Client: My target is a bacterial N-acetyltransferase domain-containing protein: MIQAKELAPTHFHSIELMNELSDKLKIITGDTGTSSFDIESFIAEKGVFIVIYEEDAAVGCGSLRRHDVESCELKRMYSRKRGIGRMLMAELFEKARHLGYSRMVLSTRRVNIEAVNFYLRNGFDEISPYGHYCSKPESICMARYL

The starting minibinder is: LSPFRRELRRMYRAFKRKMLRMKRQGASKAEARAAMEEALALLLAYAIKNEHDLSEADEEFFSNIVLAHILMFAAVFG

Here is the predicted structure of the unmutated complex.
Amino acid sequence: MIQAKELAPTHFHSIELMNELSDKLKIITGDTGTSSFDIESFIAEKGVFIVIYEEDAAVGCGSLRRHDVESCELKRMYSRKRGIGRMLMAELFEKARHLGYSRMVLSTRRVNIEAVNFYLRNGFDEISPYGHYCSKPESICMARYL
Amino acid sequence: LSPFRRELRRMYRAFKRKMLRMKRQGASKAEARAAMEEALALLLAYAIKNEHDLSEADEEFFSNIVLAHILMFAAVFG
């Protein structure tokens, strides 16, 4: 059974999952960032952090923050376990709807082909860059209605 | 106070002393951040070792201790 829980970004499951995501992204993008995990940036983002559980095991996460009146931004989408990405995405959609959003936006690096294809399969389409991504051609911005 | 929470509190006190000592010795912000990251890694390892015995209150206490580390670092090395 898959369940979504809102947890503090400083919860040990949250930190563990974020460290794993950070390591994976370094491999995919080639970035050599200064740290595997940047908790300070996480806290400053002012959103909700969601951990996805299968039984009692943490298997994935994502964070949601307000983008505009209708939209949330999905950040730090990660699945620890192969083959559950669609189910994790469905749980994040449901949480976003419960929070009152009707649209979800995100950005990812274009070189992260697997992520881009995953979001396309889950109903996202490319949109014009938003916010600070307007100056970052290496990133693709995407959106979907909920 | 549970043994888990007592150990977390001990780890925080040791970290606080280290931050103040590093400041007195002229350590850079980058060096202090590396020390904070090591301390947080130790906290995480300890929590994982004990995860099957933790109450929800223990988990909340852990979360607050991590935040305390970050705030202590910011207070000393801003």

Where do they meet?

Consultant: Mainly at the target's T10, H11 and F12, and along its helices at I15, E16, I39 and E40. The binder presents its second and third helices and the loop between them. All structures and effects here are computed predictions, not measurements.

Client: What does E59N/V66N do in the binder's third helix?

Consultant: The calculation disfavors it. E59 hydrogen-bonds to target H11, and V66 rests against target T10 and I15. With both changed to asparagine, no reliable complex emerges, and I can't separate their effects.

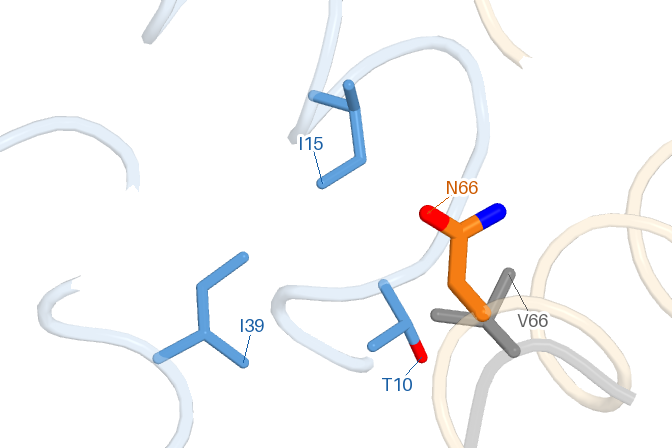
V66N near target T10, I15 and I39, with the old side chain gray, the new one orange and target residues blue. These views use one predicted model apiece and draw its polar contacts as dashes; the text goes by what most predictions agree on, which may be fewer bonds.

Client: And F62Y/M72L, in the same helix?

Consultant: That candidate is favored and becomes the best design so far. Y62 keeps the ring contacts with target H11 and F12 and also reaches I15, while position 72 has no consistent target contact before or after. Tyrosine is the plausible cause, but neither substitution appears alone.

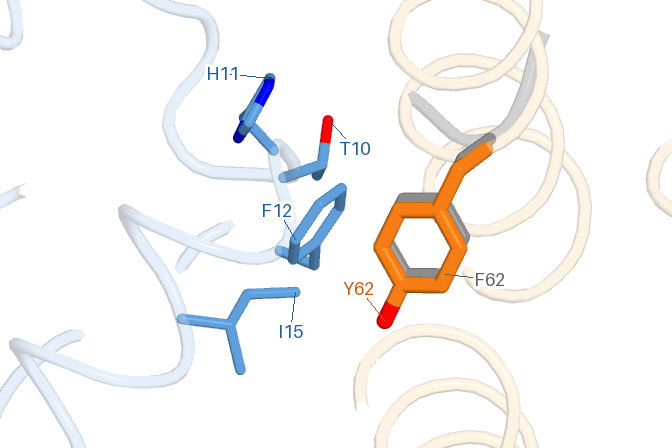
F62Y with target T10, H11, F12 and I15.

Client: Building on that, what about L44H in the second helix?

Consultant: The calculation is indifferent, so L44 stays. Histidine covers target F12 and I15 as leucine does and adds E16, but binder L54 and E59 lose touch with F12. These shifts may cancel.

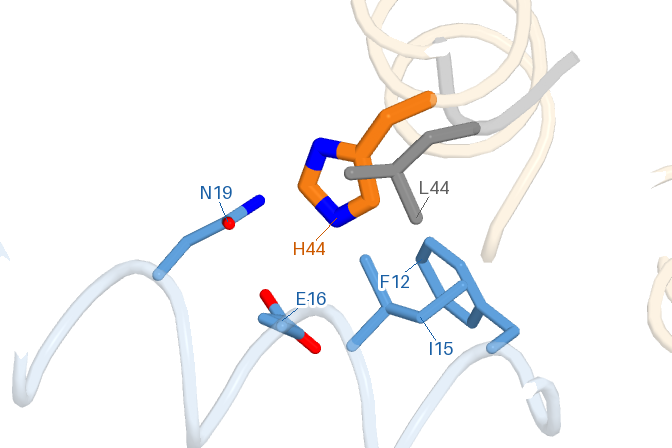
L44H with target F12, I15, E16 and N19.

Client: How does S63V fare in the third helix?

Consultant: It is strongly disfavored. S63 lies against target T10 and hydrogen-bonds with T10 and the H11 backbone. With valine, the binder has no dependable placement, perhaps because a branched side chain crowds that loop.

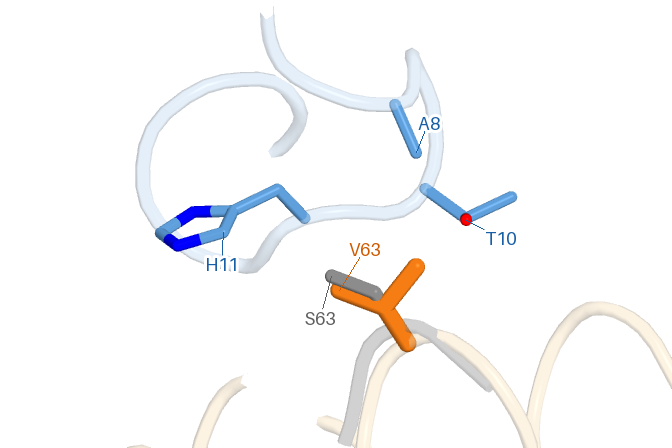
S63V with target A8, T10 and H11.

Client: What about A47E/I70P, one in each of those helices?

Consultant: The calculation heavily disfavors the pair. A47 touches target F12 and I70 touches target I39, and the variant yields no trustworthy complex. Either a charge beside an aromatic ring or a helix-breaking proline could be responsible.

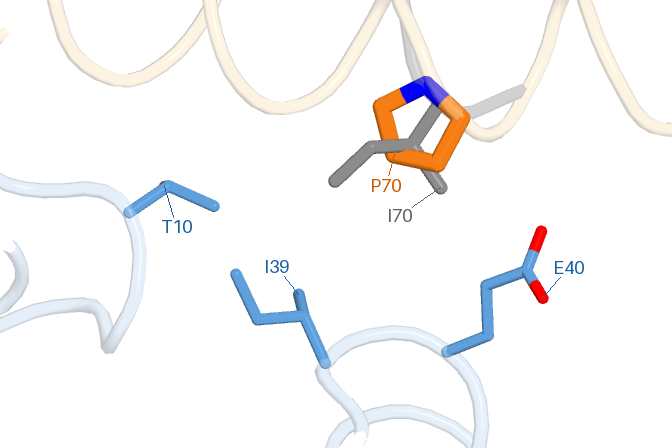
I70P, laid onto the earlier design's pose, with target T10, I39 and E40.

Client: Suppose the binder gets V66K.

Consultant: That is strongly disfavored too. Valine's contacts with target T10 and I15 give way to an uncertain placement. I infer that this largely nonpolar patch suits a charge poorly.

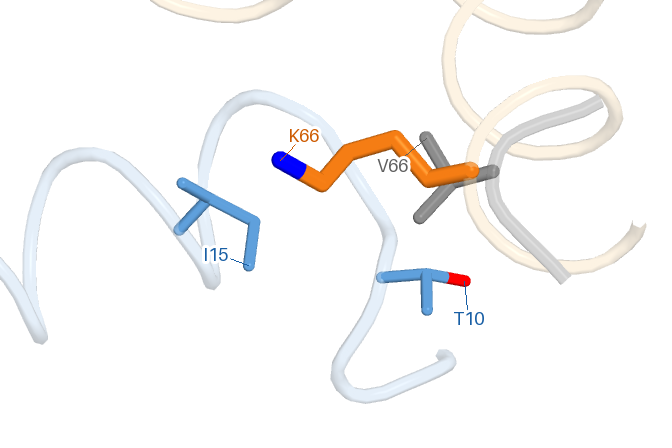
V66K with target T10 and I15.

Client: And I48L in the second helix?

Consultant: Favored by the calculation, it joins the best design so far. Both residues lie against target E16, so the contacts don't explain the gain. Leucine generally suits helices better than isoleucine, which might contribute.

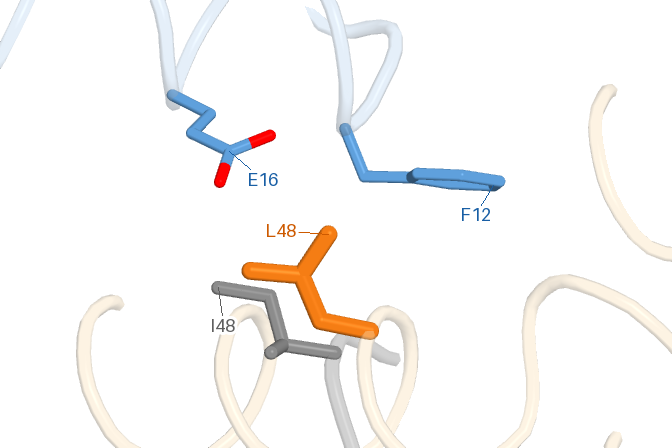
I48L with target F12 and E16.

Client: What happens with L44A/Y62V?

Consultant: This candidate is disfavored. Both smaller residues still touch target F12, but position 44 loses E16 and position 62 loses H11. Binder S63 also gives up its hydrogen bond to the H11 backbone. Thinner coverage may be the cost, though neither substitution is isolated.

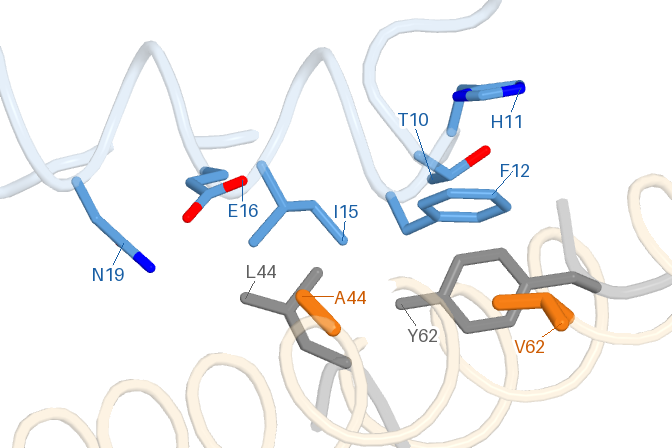
L44A/Y62V with target T10, H11, F12, I15, E16 and N19.

Client: What about A47R?

Consultant: It is disfavored by a wide margin, with no credible complex predicted. Alanine's methyl group sits against target F12, and there is probably little room for a long, charged replacement.

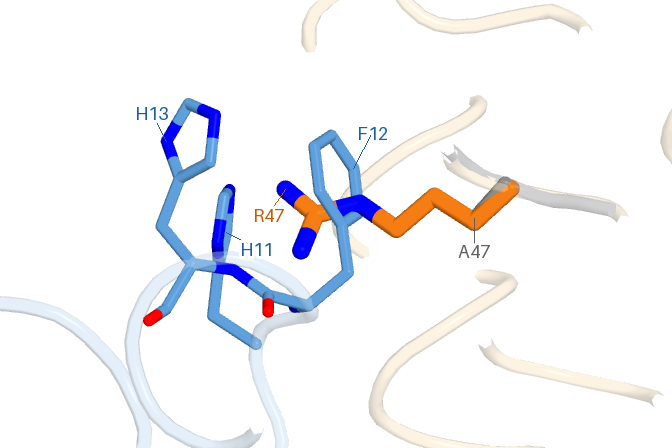
A47R, laid onto the earlier design's pose, with target H11, F12 and H13.

Client: How about L44I/L71R?

Consultant: The calculation strongly disfavors it. Binder L71 only grazes target E40, whereas arginine forms a salt bridge there. But I44 keeps I15 while losing F12 and E16, and binder S63 lets go of T10 and H11. The new ion pair apparently cannot compensate, though either substitution could cause those losses.

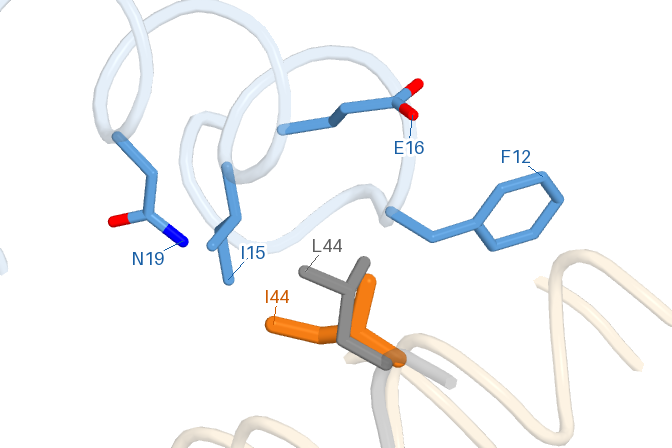
L44I with target F12, I15, E16 and N19.

Client: And S63G?

Consultant: It is neither favored nor disfavored, so serine stays. Glycine drops the hydrogen bonds and only brushes target T10, while binder L67 picks up T10 and binder E37 bonds to target S35. Given valine's result, small size seems more important here than the hydroxyl.

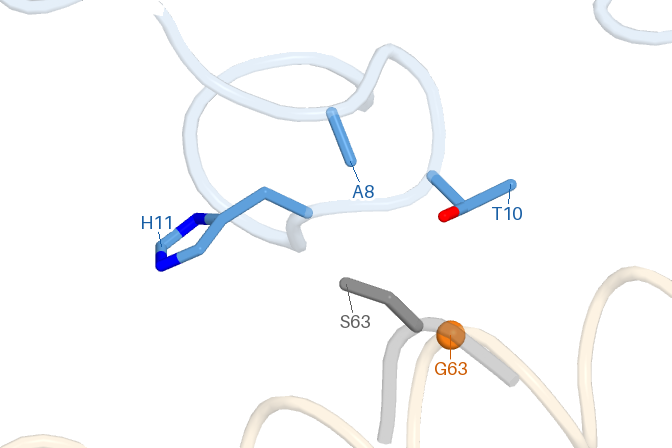
S63G with target A8, T10 and H11.

Client: What does E51R do in the binder's loop?

Consultant: It comes out disfavored. Arginine keeps the contact with target F12 but trades a hydrogen bond to H13 for a salt bridge with E16. Binder E59 and S63 also lose their hydrogen bonds to H11, so the exchange may unsettle the neighboring polar contacts.

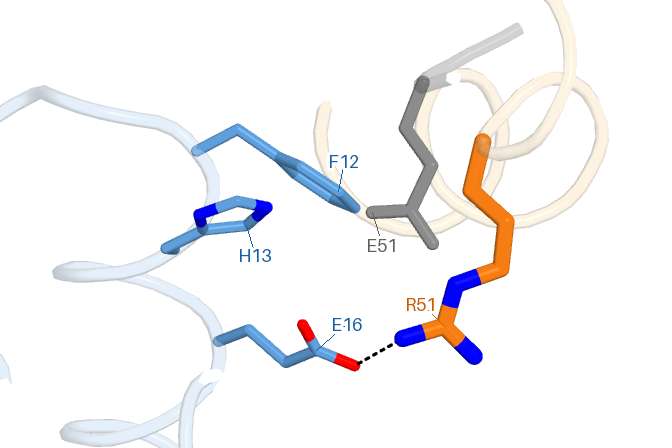
E51R with target F12, H13 and E16.

Client: What about A47M/A57D?

Consultant: The calculation weighs heavily against it, and the binder finds no convincing position. A57, in the third helix, has no regular target contact, while A47 meets target F12. Crowding by methionine would fit the arginine result, but aspartate may contribute.

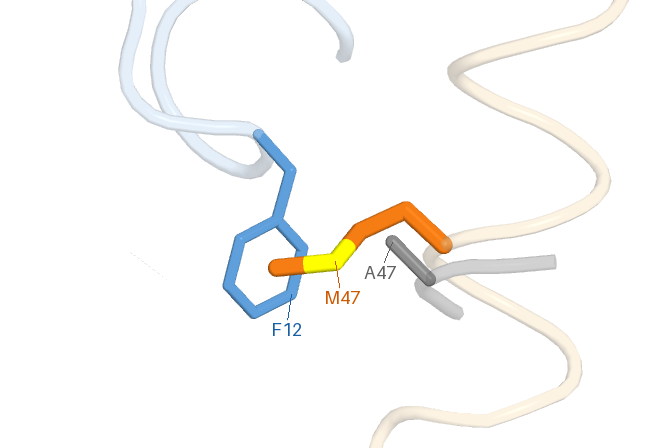
A47M with target F12.

Client: And L54R/L67G?

Consultant: That pair is strongly disfavored. L54 reaches target F12 from the loop, and L67 meets target I43 from the third helix. Replacing both hydrophobic side chains leaves the complex unresolved, and I can't apportion the loss.

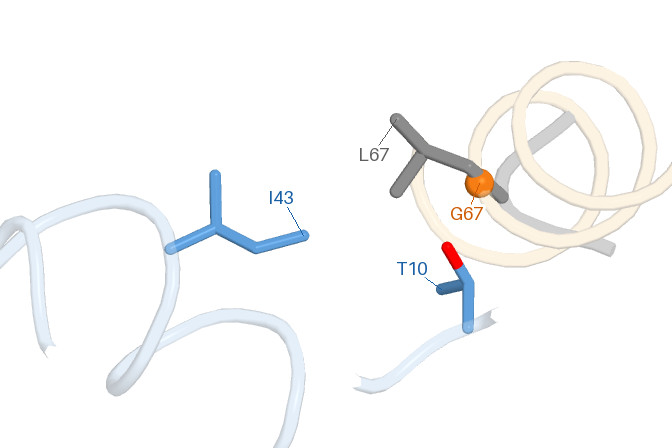
L67G with target T10 and I43.

Client: How does L48K compare?

Consultant: The calculation disfavors it. Where leucine simply leans on target E16, lysine forms a salt bridge with it and touches F12. However, binder L44 loses E16, E51 loses its bond to H13, and L54 loses F12. As with E51R, pairing with E16 seems to come at the neighbors' expense.

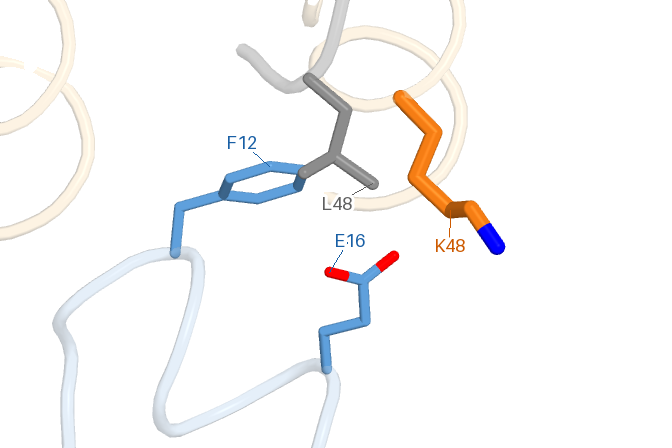
L48K with target F12 and E16.

Client: What about L44M?

Consultant: It is sharply disfavored. Leucine spans target F12, I15 and E16, while methionine gives no reliable arrangement. Since histidine is tolerated, shape may matter more than hydrophobicity, but the contacts don't settle it.

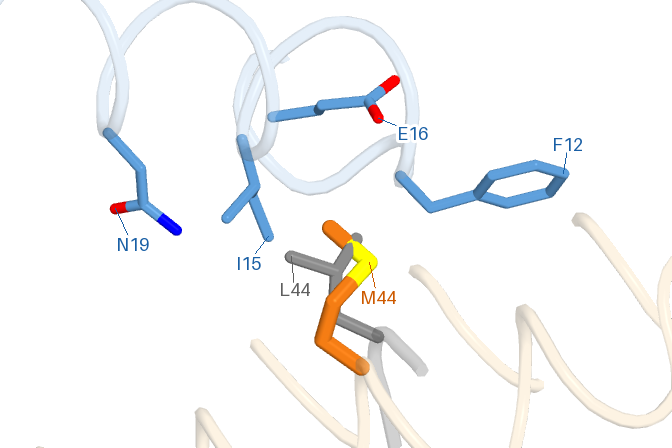
L44M with target F12, I15, E16 and N19.

Client: And I70M?

Consultant: The calculation sees little difference, so I70 is retained. Methionine keeps the contact with target I39 and loses E40, suggesting that nonpolar cover for I39 is this position's main job.

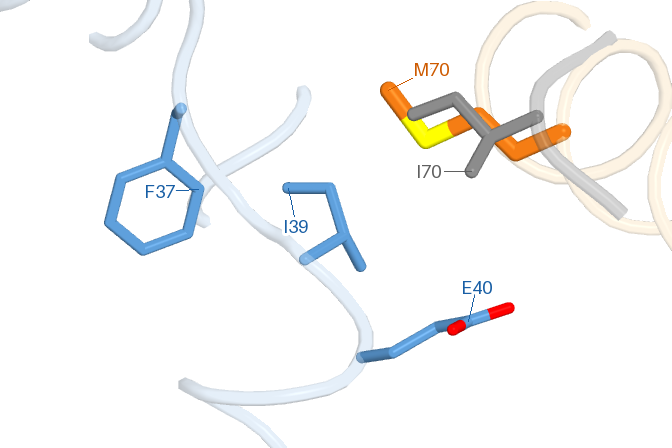
I70M with target F37, I39 and E40.

Client: What happens with V66Y?

Consultant: It is strongly favored and gives a new best design so far. Tyrosine meets the same target residues as valine, T10 and I15, while binder L71 gains contact with E40 and I70 loses it. A broad ring may cover the patch more fully, although the contacts alone don't explain so large a gain.

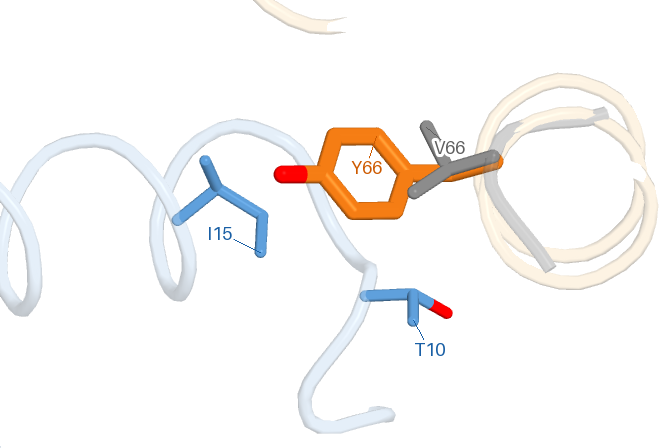
V66Y with target T10 and I15.

Client: And L67T on that design?

Consultant: The calculation disfavors it. Leucine reaches target I43, whereas the shorter, more polar threonine merely skims T10. Losing that hydrophobic contact is the likely cost.

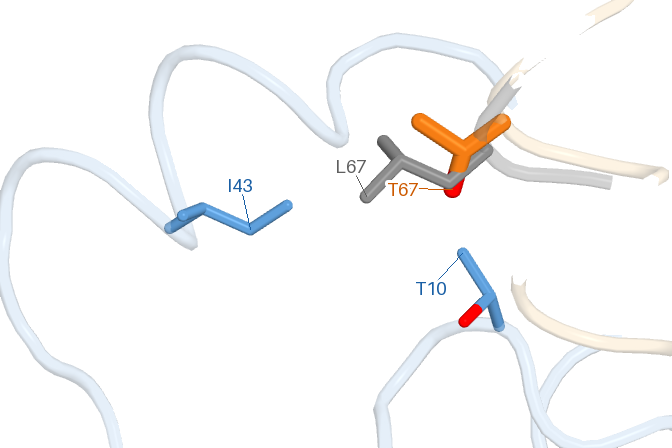
L67T with target T10 and I43.

Client: Which design is best overall?

Consultant: The one carrying I48L/F62Y/V66Y/M72L, which the calculation strongly favors over the start, with a confidently predicted interface. Its sequence is: LSPFRRELRRMYRAFKRKMLRMKRQGASKAEARAAMEEALALLLAYALKNEHDLSEADEEFYSNIYLAHILLFAAVFG

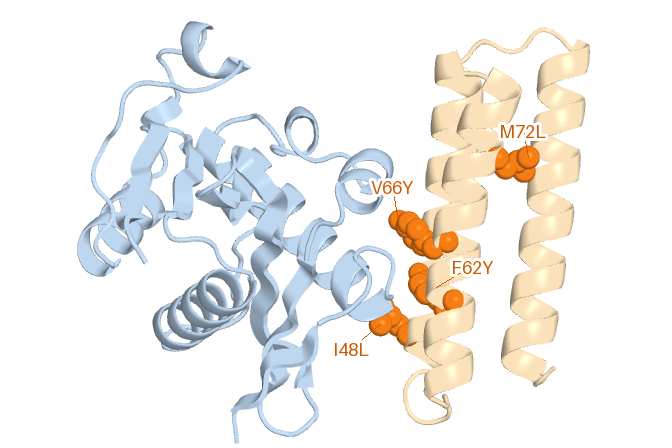
The final complex, with the target pale blue, the binder pale orange and side chains that differ from the start as orange spheres.

Client: So what does this target want from a binder?

Consultant: The predictions favor close, mostly nonpolar cover around target F12 and I15. On the binder, that means leucine at 44, where histidine is tolerated, a small alanine at 47, L54 in the loop, and tyrosines at 62 and 66. The evidence is clearest for Y66, since Y62 arrives with another substitution. Leucine suits 48, beside target E16, and hydrophobic residues at 67, 70 and 71 cover target I43, I39 and E40. Binder E51 and E59 supply hydrogen bonds to target H13 and H11, and 63 does best small, as serine or glycine.

The predictions argue against bulk at 47, valine at 63, lysine at 66, methionine at 44 and threonine at 67. They also discourage giving up existing contacts for salt bridges, since every candidate that adds one to target E16 or E40 is disfavored.